# Side-chain replacements in a nanobody against a sensory rhodopsin transducer

The site on the sensory rhodopsin transducer from Terrabacteria group bacterium ANGP1 poses a mixed chemical problem. Its strands place acidic and basic side chains near small and nonpolar ones, with loops and a short helix alongside. A binder must cover this surface while providing partners for the polar groups it buries.

Target sequence: MHSEGALTWYIPDAYLPAGGSGPLVGHEAICVLNTSDERAHIEVDFYFEDREPHPGVAFSVGPRRTLHVRTDRPHMLGGFAVPRQVPYAMRVRASVPVVVQYSRMDVTQPNLTLMTCVAYAGR

Starting nanobody sequence: QVQLVESGGGSVQAGGSLRLSCAASGRTDSIMRMAWFRQAPGKERENVAVINLIFDRTYYAESVKGRFTISRDNAKNTVYLQMNSLKPEDTAVYYCAALTIDSPGNLGESSFQYWGQGTQVTVSS

Folding the sequences together gives this model.
């Protein structure tokens, strides 16, 4: 009775960089893969070093679909605006097992940087 | 469409209790969250309590934690707000609100698509 993915995921190191001055805009993405036949309901809680958490941001991913949620786009986060240049973390909880990946593109330097990691799966 | 009807409001002395009910009808299988908001005269409407019907997860405003409890009756599409240890500061019109499964959202009022007409709660000293 092992499912694909997990119900809880953690991204302990998140950071929305400054947008930059060029044609590429700095951003982050939370990528959620739902391989199941049911809609995945997602809740994200945002944790900060120096302020209270912002809990309960919700969205969903249809059956057998992926969704890439950009943290620089408040409408994708139900109106929540992630502050730029502030270290934070996320807990991602799902109603069915999913797989979660995090990425960040930083364009503040002449040598653009990208990073991606699969989030940490909880139990 | 979803329709929400609140009931259970009224007047009570400080320290007393009331239980509000919110009955949902229409496409109730599409509801992901239900919430109670309140608005005191001259103030902005504020979130009081939220229940996520998918996870059975609850959230409370700091001002009501330990005093108010949001709950649901799965069989009747009804959400309750049990309000204990009431204070004059709790006097407000209380509104039920709902968010459907196909919308991104947060705990703020702008995320909720459907609203009841409100029920008055008055707490006298």
């Amino acid at each position: 009775m092992h499912s694909e993915g997990a119900l809880t995921w953690y991204i302990p190191d998140a950071y929305l960089p400054a947008g930059g001055s060029g044609p590429l805009v700095g951003h982050e993405a939370i990528c959620v893969l739902n391989t199941s036949d049911e809609r995945a309901h997602i809740e994200v809680d945002f944790y900060f070093e120096d302020r209270e958490p912002h809990p309960g941001v919700a969205f969903s991913v249809g059956p057998r679909r992926t969704l890439h949620v950009r943290t620089d786009r408040p409408h994708m986060l139900g109106g929540f605006a992630v502050p730029r240049q502030v270290p934070y973390a996320m807990r991602v909880r799902a109603s069915v097992p999913v797989v979660v990946q995090y990425s960040r593109m930083d364009v503040t330097q002449p040598n653009l940087t990208l990073m991606t990691c699969v989030a940490y799966a909880g139990r | 469409q979803v329709q929400l009807v609140e009931s259970g409001g009224g007047s009570v002395q400080a320290g007393g209790s009331l239980r509000l009910s919110c009955a949902a009808s229409g496409r109730t299988d599409s509801i992901m969250r239900m919430a109670w908001f309140r608005q005191a005269p001259g103030k902005e409407r504020e979130n009081v309590a939220v229940i996520n019907l998918i996870f059975d997860r609850t959230y409370y405003a700091e001002s009501v934690k330990g005093r108010f409890t949001i709950s649901r009756d799965n069989a009747k599409n009804t959400v309750y707000l049990q309000m204990n240890s009431l204070k004059p500061e709790d006097t407000a019109v209380y509104y039920c609100a709902a968010l459907t499964i196909d919308s991104p959202g947060n705990l703020g009022e702008s995320s909720f698509q459907y609203w009841g007409q409100g029920t008055q709660v008055t707490v006298s000293s």

All structures and outcomes here are computed, and none is measured. Residues are numbered sequentially along each chain, not by an antibody scheme. Each replacement is made in the nanobody and compared with the template, the best design so far.

## 1. CDR3 position 105

Replacing glycine 105 with leucine is predicted to make binding far weaker. Gly105 forms a backbone-to-backbone hydrogen bond with target Ala58, whereas the variant has no reliable placement. Such a close approach of the main chains probably leaves little room for a side chain.

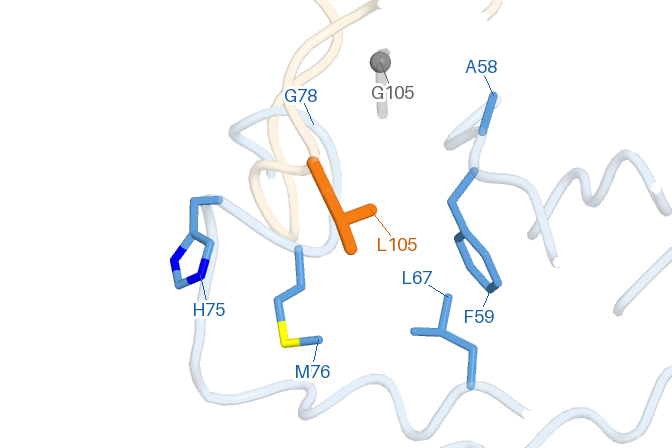
Glycine 105 to leucine, overlaid on the template's pose near target Ala58 and Met76, with the old residue gray, the new one orange and target residues blue. These views use one predicted model apiece and draw its polar contacts as dashes; the text counts only contacts that most of the models share.

## 2. CDR2 position 54

With isoleucine 54 changed to threonine, the modelled interface deteriorates sharply. Ile54 rests against target His41, and the variant cannot be positioned with confidence. The smaller, more polar threonine presumably covers the histidine ring too poorly.

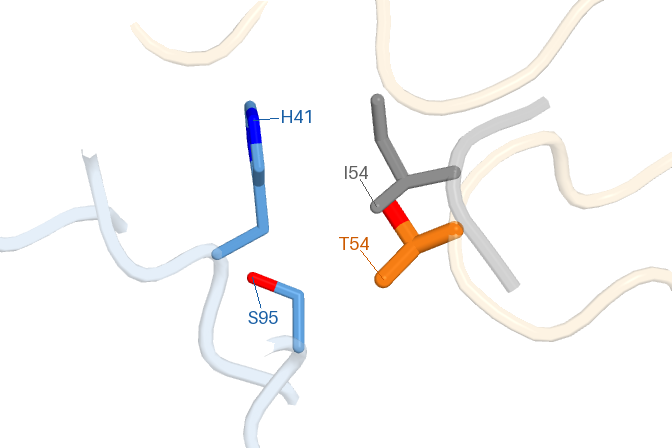
Isoleucine 54 to threonine, beside target His41 and Ser95.

## 3. CDR3 position 106

The modelled interface improves on changing asparagine 106 to threonine. Asn106 hydrogen-bonds to the backbone of target Gly78, while Thr106 instead lies against Gly78 and Phe80. Elsewhere, binder Phe55 gains contact with target Arg93, and binder Leu107 with target Pro55. Threonine's methyl group may suit this nonpolar loop better than an amide does. This variant becomes the template.

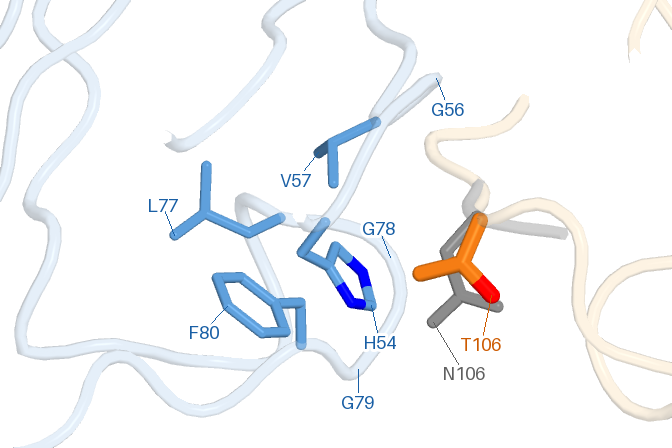
Asparagine 106 to threonine, near target His54, Gly78 and Phe80.

## 4. CDR2 position 57

Changing arginine 57 to glutamate leaves predicted binding about the same. Arg57 forms a salt bridge with target Glu43 but lies against the like-charged target Arg93. Glu57 pairs with Arg93 instead, so one ion pair apparently substitutes for another. Nearby contacts also shift, with binder Ile54 moving from target His41 to Ser95. The template keeps arginine.

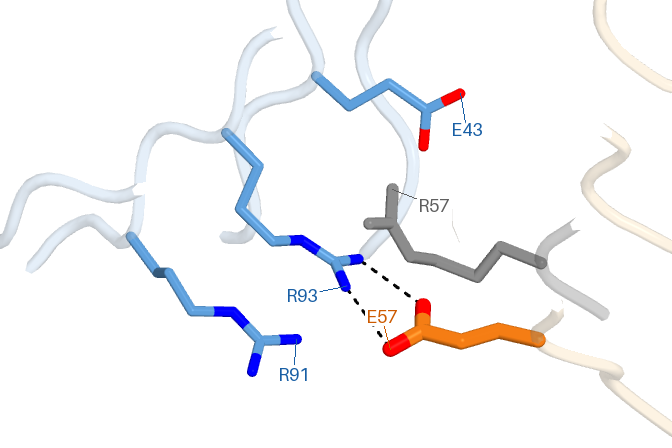
Arginine 57 to glutamate, among target Glu43, Arg91 and Arg93.

## 5. CDR2 position 55

The variant carrying phenylalanine 55 to tyrosine is predicted to bind far more weakly. Phe55 nestles among target His41, Glu43, Arg93, Ala94 and Ser95, but with tyrosine no dependable complex emerges. The added hydroxyl may lack either space or a hydrogen-bond partner.

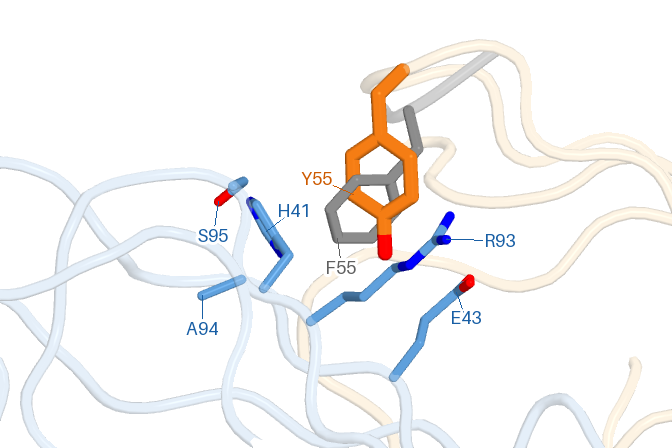
Phenylalanine 55 to tyrosine, with target His41, Glu43, Arg93, Ala94 and Ser95.

## 6. CDR3 position 107

Replacing leucine 107 with glutamine causes a large deterioration in the modelled interface. Leu107 touches target Pro55, and the variant's placement is uncertain. A polar amide is probably a poor substitute for hydrocarbon against the proline ring.

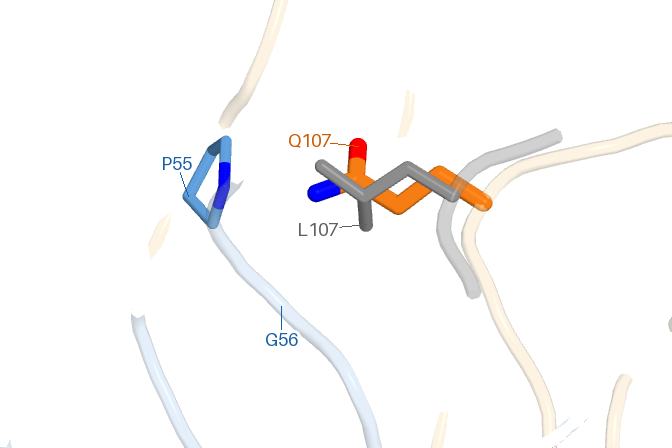
Leucine 107 to glutamine, beside target Pro55 and Gly56.

## 7. CDR3 position 104

Much weaker binding is predicted for proline 104 to glycine. Pro104 sits against Met76 in the target's short helix, while the variant has no well-defined binding arrangement. Glycine removes both a nonpolar ring and a backbone restraint, and either loss could matter.

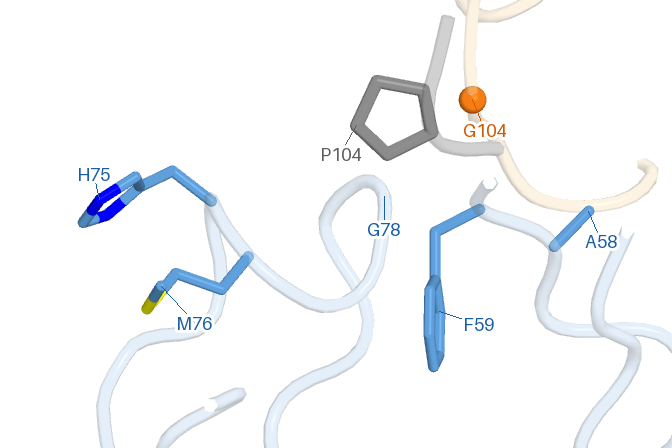
Proline 104 to glycine, near target Phe59, Met76 and Gly78.

## 8. CDR3 position 107

When leucine 107 is changed to threonine, the nanobody is predicted to bind far more weakly. No trustworthy model of the complex results. Shorter and more polar than leucine, threonine may be unable to maintain the contact with target Pro55.

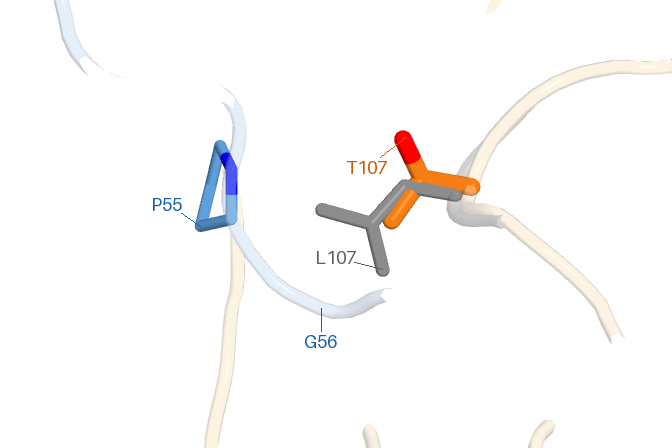
Leucine 107 to threonine, beside target Pro55 and Gly56.

## 9. CDR3 position 107

The modelled interface deteriorates with leucine 107 to tyrosine. Tyr107 keeps the contact with target Pro55 and extends to Gly56. However, binder Tyr59 loses its own contact with Pro55 and its hydrogen bond to target Glu43. The new ring appears to gain its place at the expense of Tyr59.

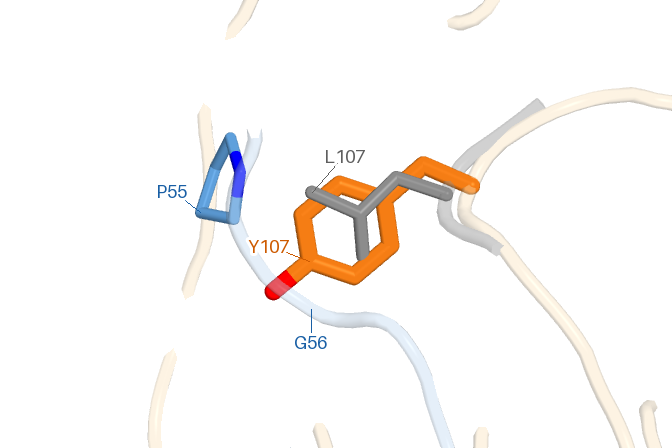
Leucine 107 to tyrosine, beside target Pro55 and Gly56.

## 10. CDR2 position 55

Replacing phenylalanine 55 with serine weakens predicted binding greatly. The variant cannot be placed reliably, and serine is probably too small to span target His41, Glu43 and Arg93 as the ring does. Together with the tyrosine result, this suggests a close fit to phenylalanine.

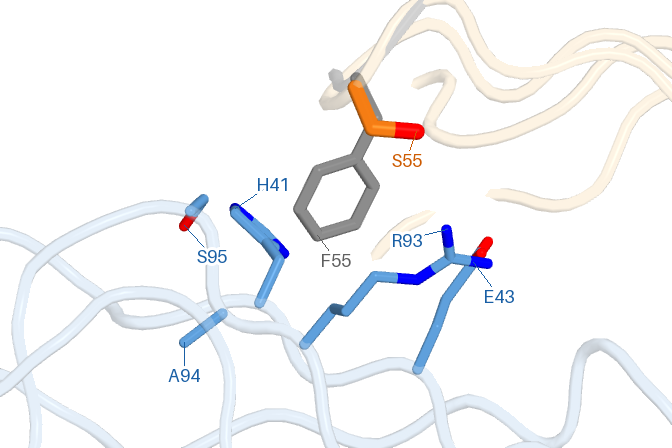
Serine in place of phenylalanine 55, overlaid on the template's pose near target His41, Glu43 and Arg93.

## 11. CDR3 position 111

Changing serine 111 to aspartate makes the modelled interface deteriorate severely. In the template, Ser111 only grazes target Gly78, yet the variant's position is left in doubt. So light a contact does not explain the loss, although a negative charge near backbone carbonyls could be unfavorable.

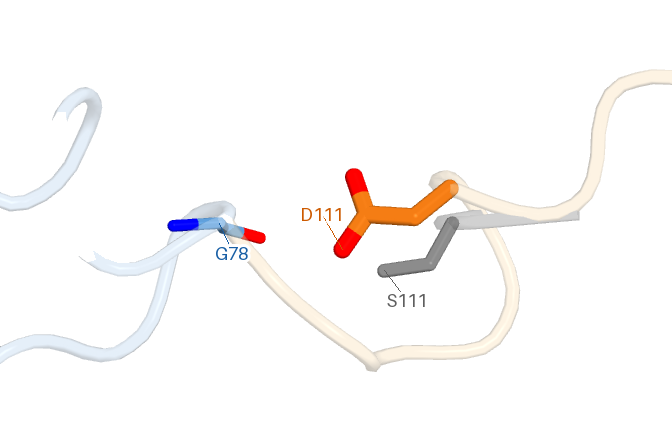
Serine 111 to aspartate, overlaid on the template's pose near target Gly78.

## 12. CDR3 position 105

With glycine 105 changed to tyrosine, the design is predicted to bind much more weakly. As with leucine, no convincing complex forms in the model. The bulky ring would plausibly hold the loop too far away for its backbone hydrogen bond to target Ala58.

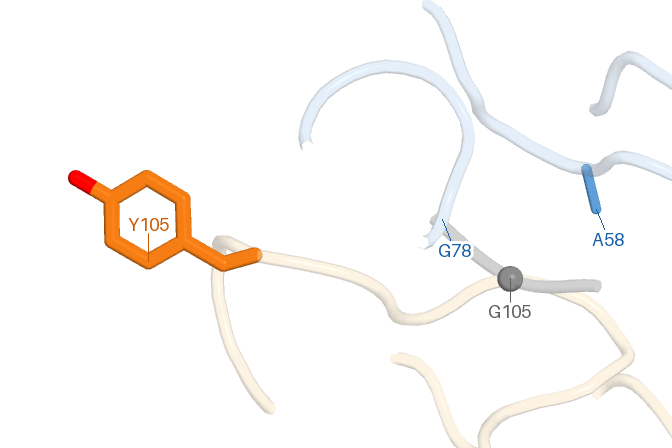
Glycine 105 to tyrosine, overlaid on the template's pose near target Ala58 and Gly78.

## 13. CDR3 position 107

A steep fall in predicted binding follows leucine 107 to valine. Leucine's contact with target Pro55 gives way to an unresolved arrangement. Since valine is also nonpolar, hydrophobicity alone seems insufficient. Leucine's reach and shape probably matter too, given that the longer glutamine and tyrosine also fall short.

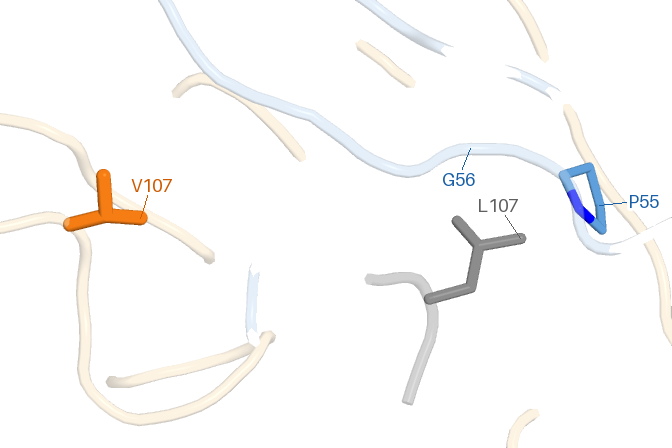
Leucine 107 to valine, beside target Pro55 and Gly56.

## 14. CDR3 position 105

For glycine 105 to methionine, the modelled interface deteriorates drastically. Even this flexible, unbranched side chain leaves the nanobody without a credible placement. All the replacements tried here fit the inference that the approach to target Ala58 needs glycine's small size or its backbone freedom.

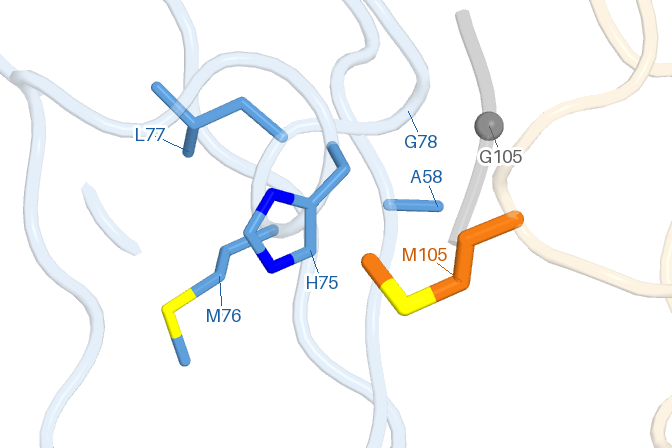
Glycine 105 to methionine, overlaid on the template's pose near target Ala58, Met76 and Gly78.

## 15. CDR2 position 54

The variant carrying isoleucine 54 to phenylalanine is predicted to bind more tightly. Both residues contact target His41, but a flat aromatic ring may cover it better, consistent with the loss seen for threonine. Binder Arg57 gains a salt bridge with target Asp45, and binder Asn52 adds packing against target Glu43. Binder Met32 shifts from target Ala58 to His41, while binder Ile101 leaves His41. These adjustments may contribute to the gain, and the replacement is kept.

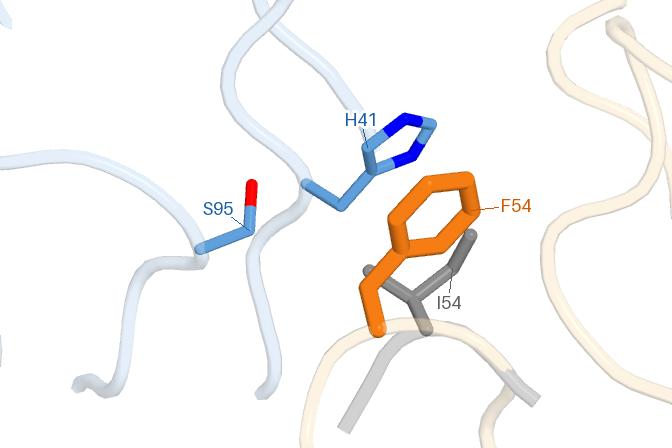
Isoleucine 54 to phenylalanine, beside target His41 and Ser95.

## The final design

The best design combines asparagine 106 to threonine with isoleucine 54 to phenylalanine. Its interface is modelled with confidence, and it is predicted to bind far more tightly than the starting nanobody.

Final nanobody sequence: QVQLVESGGGSVQAGGSLRLSCAASGRTDSIMRMAWFRQAPGKERENVAVINLFFDRTYYAESVKGRFTISRDNAKNTVYLQMNSLKPEDTAVYYCAALTIDSPGTLGESSFQYWGQGTQVTVSS

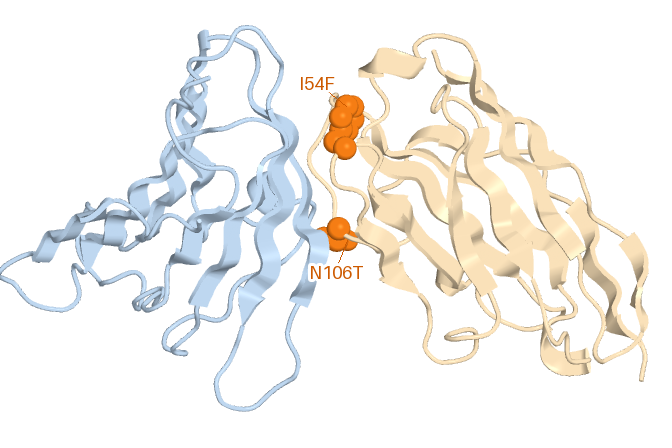
The final complex, with the target pale blue, the binder pale orange and the side chains that differ from the start as orange spheres.

## What this target wants from a binder

On the strand surface, the predictions favor phenylalanine at binder positions 54 and 55, the first against target His41 and the second spanning His41, Glu43 and Arg93. Target Glu43 is held by a salt bridge from binder Arg33 and hydrogen bonds from binder Asn52 and Tyr59, though these positions are not varied. Binder position 57 accepts arginine or glutamate, each finding an opposite charge.

In CDR3, the predictions favor Pro104 against target Met76, Gly105 for backbone pairing with target Ala58, and Thr106 against target Gly78 and Phe80. Leucine outperforms every alternative tried at binder position 107, although its contact with target Pro55 is not evident in the final model.

The predictions disfavor small polar residues at binder positions 54 and 55, an added ring hydroxyl at 55, glycine at 104, bulky side chains at 105 and aspartate at 111. At 107 they disfavor shorter or more polar side chains, as well as a ring that disturbs the contacts of binder Tyr59.